# Covering a Strand Face: Side-Chain Choices Against a PLAT Domain-Containing Protein

## The site and the starting interface

A phenylalanine on an outer strand gives this site its character: a broad, greasy ring that a binder can cover with side chains of its own. It belongs to a PLAT domain-containing protein, and the binder is a 66-residue minibinder made of three helices. Both the structures and the direction of every binding change described here were computed, and no measurement has confirmed them.

Target: MALHELTLDKLQHFTLLATTTITATGDQAAVDLAGYEGDVQIILSGTAAGAGADLTFRIEESDASGGTYTAATGGGFTVLGNAAYKEVITLNSNDLKRYIRLSCTAETGTASSSVTCFGFGLKKYG

Starting binder: DEREEILRALMKIPGFKEIIKQLKAGDNGITPADIFAAIKNVLSQLGLDDLDEEAFKEFIKELMSQ

Backbone model:
């Protein structure tokens, strides 16, 4: 039996935002990280927001899916401005609360970007 | 061939093809190298450090060309 096949059953992905046009601040649906261990890697990508326009995103966390969310440490993305954007960040699931979400916390300049956000991680038990 | 085994196992990840299609449809300038960078740390935690980046990039290019 190949060790790689058993190991890869632990590899999971999650979607924080399916490709969507973002033009304003707002919070996306929560993702349940129960059972994850170790680092998760999250990629945020988007088209240029427009001349003189900016969008600011961050990962937020909470102990409850419908609860109060706060910024996850290390979960801030650089400003998405007037250029095609991509950034990968790494967070440790052991340092995160159970639920995370993508949040757009600032918009300026009539921004419009086609944004996608997803991540990869390992499940503790596969 | 360990490379082929790893690539076949990546095909078993639920929704991986959908993520690749969403990135292509978004026209966000994401390259196969960027996807490799986004998964490499997780693969390393699994002990899969010998995955050929060039083979991975070719695999992703093929998925993105559908």
């Amino acid at each position: 039996m190949a060790l790689h096949e058993l190991t890869l059953d632990k590899l999971q992905h999650f979607t924080l935002l399916a490709t969507t046009t973002i033009t304003a601040t707002g919070d996306q649906a929560a993702v349940d990280l129960a059972g994850y261990e170790g680092d998760v890697q999250i990629i945020l990508s988007g088209t240029a927001a427009g001349a003189g326009a900016d969008l600011t995103f961050r990962i937020e966390e909470s102990d409850a899916s419908g609860g109060t969310y706060t910024a996850a440490t290390g979960g801030g993305f650089t400003v998405l401005g007037n250029a095609a954007y991509k950034e990968v960040i790494t967070l440790n699931s052991n340092d995160l609360k159970r639920y995370i979400r993508l949040s757009c916390t600032a918009e300026t300049g009539t921004a419009s970007s086609s944004v996608t956000c997803f991540g990869f991680g390992l499940k503790k038990y596969g | 061939d360990e490379r082929e085994e790893i690539l076949r196992a990546l095909m078993k990840i639920p929704g991986f093809k959908e993520i690749i299609k969403q990135l292509k449809a978004g026209d966000n300038g994401i390259t196969p190298a960027d996807i490799f960078a986004a998964i490499k740390n997780v693969l390393s935690q699994l002990g899969l450090d010998d995955l050929d980046e060039e083979a991975f990039k070719e695999f992703i290019k093929e998925l993105m060309s559908q």

That phenylalanine is the target's Phe120. In the starting model, the binder's Phe16, Ile39 and Val42 lay against it. Nearby, the binder's Leu23 covered the target's Phe118, Leu46 sat among the target's Thr7, Leu8 and Leu122, and Asp34 formed a salt bridge with the target's Lys86. Each round below mutated the reference, meaning the best design so far, and only a predicted improvement replaced it.

## Helix 3 beside Lys86 and Gln41

Round 1 combined D34E, K40R and N41S, all on the binder's helix 3. Together they were predicted to be severely harmful, so the reference stayed. Asp34 had held its salt bridge to the target's Lys86, Lys40 had only grazed Gln41, and Asn41 had hydrogen-bonded to the target's Asp39 and Gln41. The mutant gave no reliable placement for any of the new side chains. Glutamate keeps the charge but is longer, which may have suited the spot less well; the round cannot say which mutation mattered.

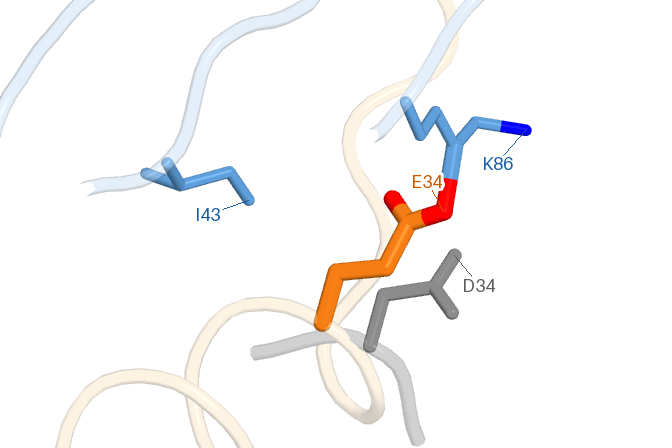
Close-up of D34E near the target's Ile43 and Lys86, with the old side chain in gray, the new one orange and the target's residues blue. These views use one predicted model apiece and draw its polar contacts as dashes; only those that persist from model to model count as bonds in the text.

Round 2 brought K12Q on helix 1, with D34S and V42I on helix 3. The trio was expected to reduce affinity greatly, and the reference was kept. Lys12 had made no lasting contact. Serine has no charge to pair with the target's Lys86, a likely handicap. Val42 had rested on the target's Leu11, Phe120, Gly121 and Leu122, but the new pose was too uncertain to show how isoleucine fared there.

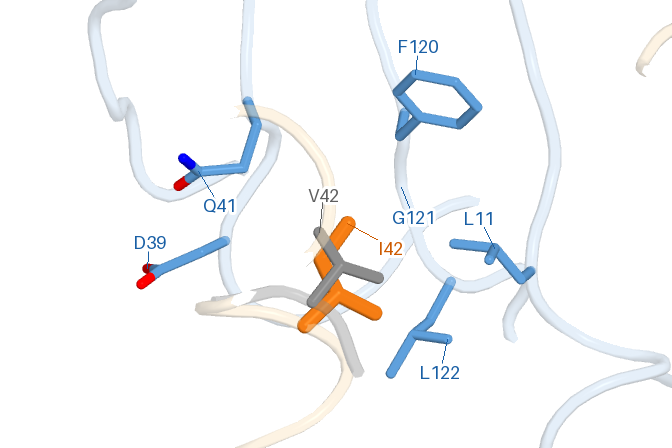
Close-up of V42I near the target's Leu11, Asp39, Gln41, Phe120, Gly121 and Leu122.

## The loop at Ile30 and its neighbours

Round 3 tested L23I on helix 2, I30V in the loop before helix 3, and Q45N on helix 3. The set was predicted to be harmless, neither better nor worse, and was not carried forward. Ile23 still covered the target's Phe118. Val30 moved from the target's Ile43 and Ser45 to Lys86, while Asn45 lost most of what Gln45 had held at Asp39 and Leu122. The first two swaps exchanged one greasy side chain for another, which may be why little changed.

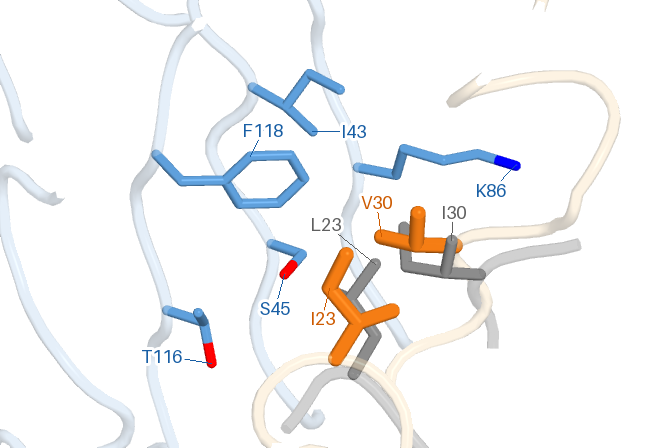
Close-up of I30V and L23I near the target's Ile43, Ser45, Lys86, Thr116 and Phe118.

Round 4 paired E5Q on helix 1 with D34S on helix 3, and the pair ranked lower in the predictions. The reference held. Glu5 had touched the target's His4 only lightly, whereas Asp34 had its salt bridge to Lys86. Loss of that charge is a plausible cause, but the two mutations were not separated and the new pose was unreliable.

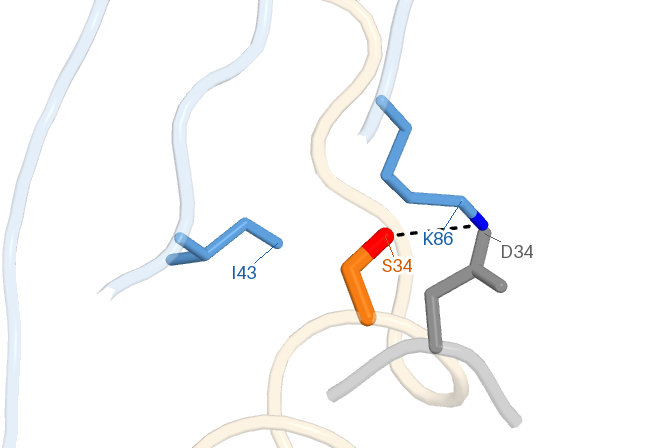
Close-up of D34S near the target's Ile43 and Lys86.

Round 5 made one change, I30S, in the loop. It was predicted to leave affinity about where it was, and the reference did not move. Ile30 had packed against the target's Ile43 and Ser45; the small, polar serine kept only a light touch on Ser45. A new hydrogen bond from the backbone of the binder's Lys40 to the target's Gln41 appeared, but the contacts do not settle why the loss cost so little.

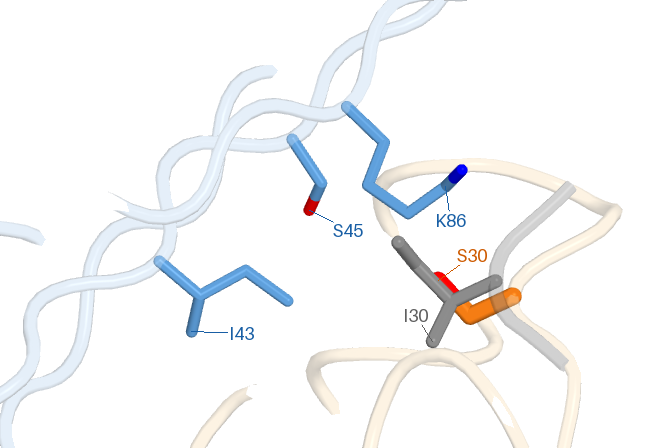
Close-up of I30S near the target's Ile43, Ser45 and Lys86.

Round 6 joined I6M on helix 1 to D34W and A37K on helix 3. This combination was expected to reduce affinity, and the reference stayed in place. Ile6 had only brushed the target's Leu8, and Ala37 had offered a backbone hydrogen bond to Gln41. Tryptophan is bulky and uncharged, so it could not replace aspartate's salt bridge to Lys86. That may have hurt, though the pose was unclear and three changes were mixed.

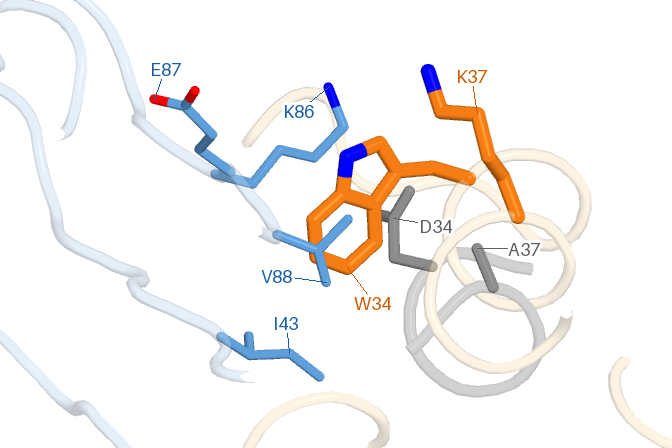
Close-up of D34W and A37K near the target's Ile43, Lys86, Glu87 and Val88.

Round 7 combined I30A in the loop with Q45S on helix 3. The pair was predicted to destabilize the complex strongly, and the reference was retained. Ile30 had covered Ile43 and Ser45 on the target; Gln45 had packed on Leu122 and bonded through its side chain to the backbone of Asp39. Since I30S alone had been harmless, a smaller residue at 30 is not an obvious culprit. With no dependable pose, the contacts leave the result unexplained.

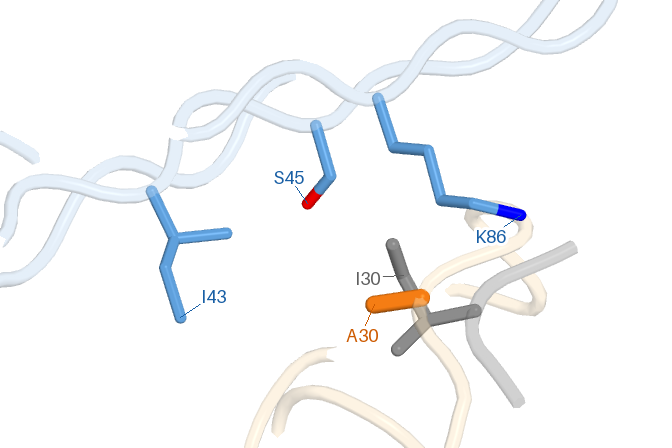
Close-up of I30A near the target's Ile43, Ser45 and Lys86.

## The corner around the target's Leu8

Round 8 was L43V alone, on helix 3. It was predicted to be neutral and was set aside. Leu43 had lightly touched the target's Leu8 and Leu11, and Val43 packed on Leu8. The binder's Arg8 gained a salt bridge to the target's Glu5, while the backbone bonds from Ala37 and Asn41 to Gln41 were lost. Both side chains are greasy, which fits the small effect.

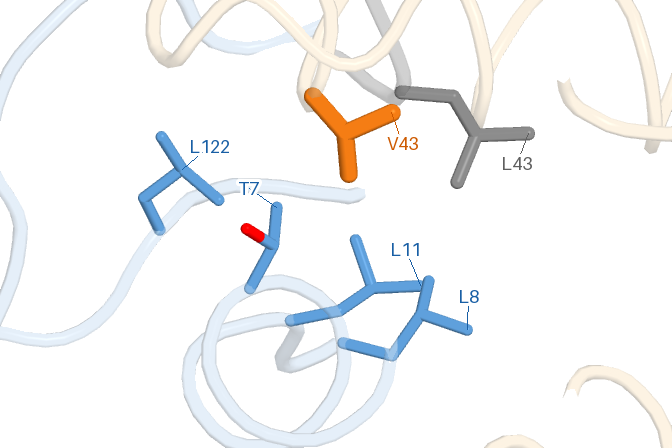
Close-up of L43V near the target's Thr7, Leu8, Leu11 and Leu122.

Round 9 put A9Y on helix 1 and P14N at the start of helix 2. The pair ranked level with the reference in the predictions, so nothing was carried forward. Tyr9 kept the contact with the target's Leu8 and added packing and a hydrogen bond at Glu5. Asn14, however, lost the backbone hydrogen bond that Pro14 had made to His13. Gain and loss may have offset each other.

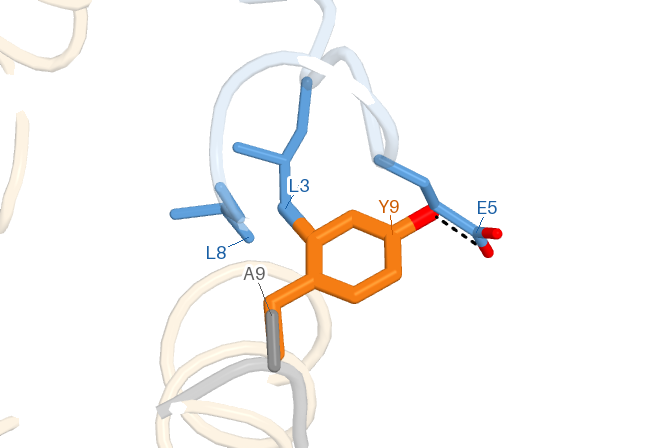
Close-up of A9Y near the target's Leu3, Glu5 and Leu8.

Round 10 changed a single residue, L46I, near the end of helix 3. It was expected to enhance affinity and became the new reference. Isoleucine touched the same target residues as leucine had: Thr7, Leu8 and Leu122. The Lys40 backbone bond to Gln41 appeared again, but it had also accompanied the neutral I30S. The benefit belongs to this mutation, yet the contacts do not explain it.

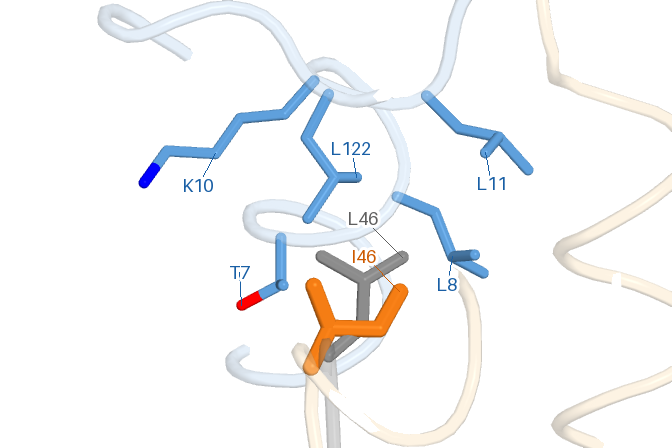
Close-up of L46I near the target's Thr7, Leu8, Lys10, Leu11 and Leu122.

## Helix 1 and the turn into helix 2

Round 11 introduced E5R and K12R on helix 1 and G15A at the start of helix 2. The trio was predicted to be helpful and was carried forward. Glu5 had lacked a steady partner, whereas Arg5 formed a salt bridge with the target's Glu5. Arg12 lightly touched that same glutamate, and Ala15 packed on Gln12. Opposite charges meeting at Glu5 may have helped, but the three shares are unknown.

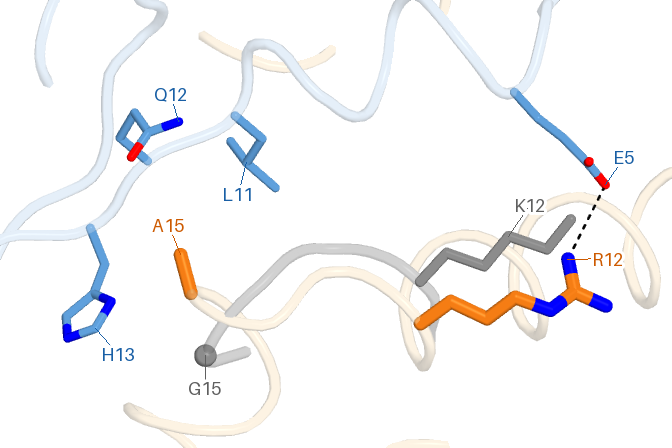
Close-up of G15A and K12R near the target's Glu5, Leu11, Gln12 and His13.

Round 12 set I13V, in the loop between helices 1 and 2, beside E18Q on helix 2. The pair ranked higher in the predictions and became the reference. Val13 still packed on the target's Leu8, Gln18 touched His13 more lightly than Glu18 had, and the binder's Asn28 newly reached Thr116. These small shifts do not clearly account for the gain, nor do they divide it between the two mutations.

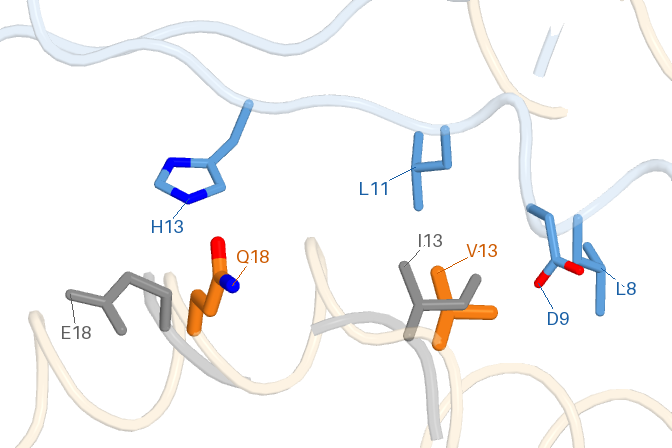
Close-up of I13V and E18Q near the target's Leu8, Asp9, Leu11 and His13.

## From the loop at residue 29 into helix 3

Round 13 united G29I in the loop with A38P and Q45R on helix 3. The set was predicted to stabilize the complex, and it replaced the reference. Gly29 had given a backbone hydrogen bond to Lys86; Ile29 instead packed on the target's Ser45, Gly46 and Thr47. Pro38 covered Gln41, Val88 and Phe120. Arg45 kept Leu122 but lost the bond to Asp39's backbone. Added greasy surface at 29 and 38 may have outweighed the losses, though no mutation was tested alone.

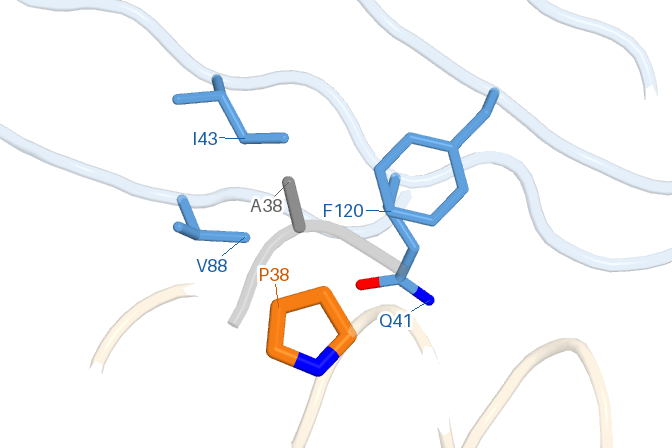
Close-up of A38P near the target's Gln41, Ile43, Val88 and Phe120.

Round 14 tried Q22D on helix 2, I30L in the loop and D34Q on helix 3. Together they were expected to reduce affinity sharply, and the reference stood. Asp22 exchanged a hydrogen bond to the target's Thr15 for one to His13, and Leu30 lost Ser45. Gln34 still hydrogen-bonded to Lys86, but being uncharged it could not form the salt bridge. That loss is a reasonable suspect, not an isolated cause.

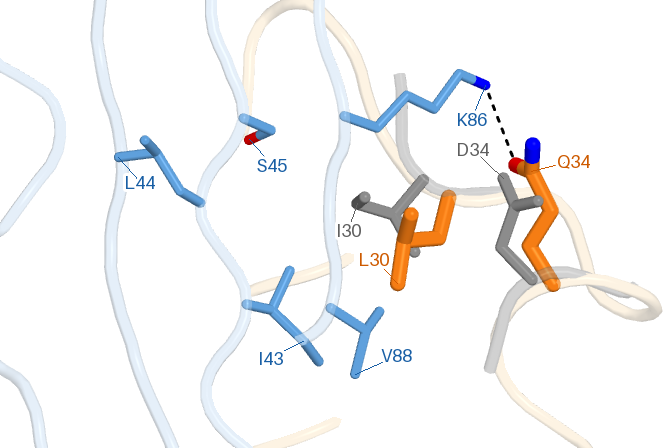
Close-up of I30L and D34Q near the target's Ile43, Leu44, Ser45, Lys86 and Val88.

## Leu48 and the cover over Phe118 and Phe120

Round 15 was L48M, just past helix 3. It was predicted to make no real difference, and the reference was unchanged. Met48 kept the target's His4 and added Leu8, while the binder's Ile35 lost Ile43 and Phe120. Methionine is also greasy and of similar size, consistent with a harmless swap.

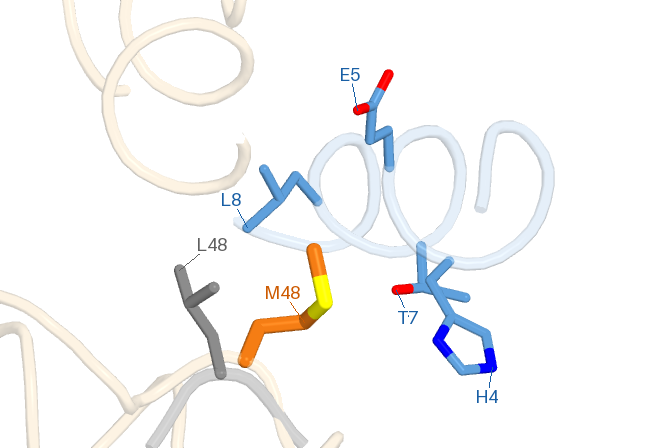
Close-up of L48M near the target's His4, Glu5, Thr7 and Leu8.

Round 16 placed Q18R and I19A on helix 2 alongside V42I on helix 3. The set ranked far lower in the predictions and was dropped. Arg18 still packed on His13, and Ile42 kept all of Val42's partners. Ala19, being smaller, held Phe120 but lost Phe118. That lost cover is a likely contributor, although the mutations were not separated.

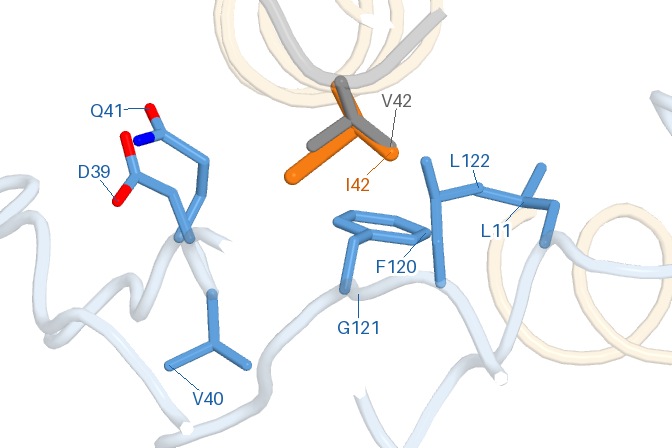
Close-up of V42I near the target's Leu11, Asp39, Val40, Gln41, Phe120, Gly121 and Leu122.

Round 17 isolated I19L on helix 2. It was predicted to be harmful, and the reference survived. Leu19 still packed on both Phe118 and Phe120, so the side chain's own contacts do not explain the result. Ile35 again lost Ile43 and Phe120, as in the neutral L48M. The backbone hydrogen bond from the binder's Ala25 to the target's Thr19 also vanished. Leucine's different shape may have fitted less well.

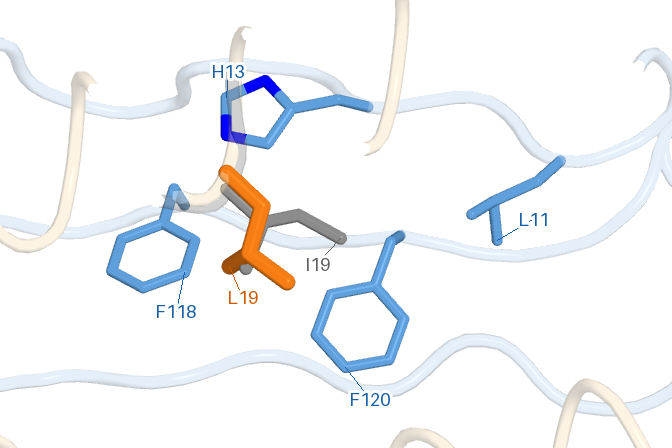
Close-up of I19L near the target's Leu11, His13, Phe118 and Phe120.

Round 18 coupled P38T on helix 3 with L48N beyond its end. The pair was predicted to destabilize the complex severely, and the reference was kept. Thr38 traded the target's Val88 for Ile43 while holding Gln41 and Phe120. Asn48 made only faint contact with Leu3, His4 and Thr7. Both newcomers are more polar than what they replaced, a possible reason on this greasy surface, but their effects remain joined.

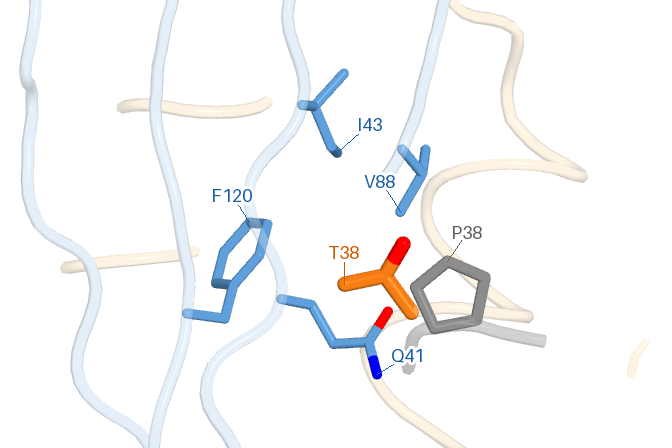
Close-up of P38T near the target's Gln41, Ile43, Val88 and Phe120.

The overall best was therefore the design from round 13, predicted to bind far better than the starting binder.

Final binder: DERERILRALMRVPAFKQIIKQLKAGDNIITPADIFAPIKNVLSRIGLDDLDEEAFKEFIKELMSQ

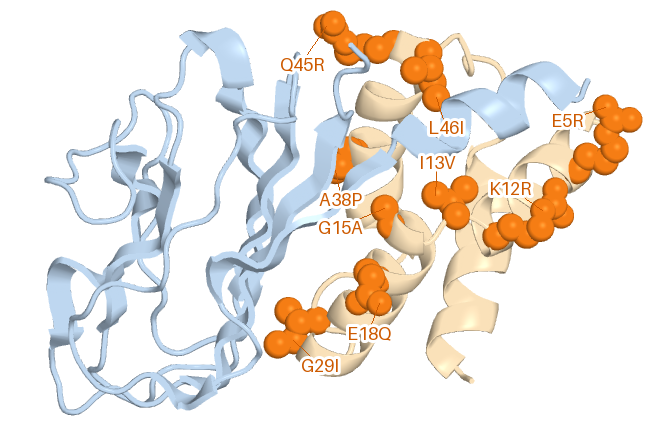
The whole final complex, with the target in pale blue, the binder in pale orange and the side chains that differ from the start as orange spheres.

## What this target wants from a binder

The predictions favor a greasy cover over the target's Phe118 and Phe120. Isoleucine at binder position 19 is the clearest case, since leucine alone ranked lower. Valine at 42 is worth keeping: isoleucine appeared only in two strongly disfavored sets, never by itself. At 46, beside Thr7, Leu8 and Leu122, isoleucine was favored over leucine in a clean test.

Opposite Lys86, the predictions favor aspartate at 34. Every set that replaced it ranked lower, whether with glutamate, serine, tryptophan or glutamine, though always with other changes. It is best to avoid losing the negative charge, and not to assume that glutamate is equivalent.

Near the target's Glu5, a positive side chain such as Arg5 is a sensible choice. Ile29 and Pro38 add greasy contact around Ser45 to Thr47 and around Val88 and Phe120. All three came from favorable sets, so their separate worth is uncertain. Position 30 is more forgiving, since serine alone was harmless, and position 48 accepted methionine; asparagine there appeared only in a harmful pair.

The broader lesson is that matching contacts do not guarantee matching affinity, even in a prediction. Conservative swaps at 19 and 46 kept their partners yet moved the ranking in opposite directions, so each deserves its own test.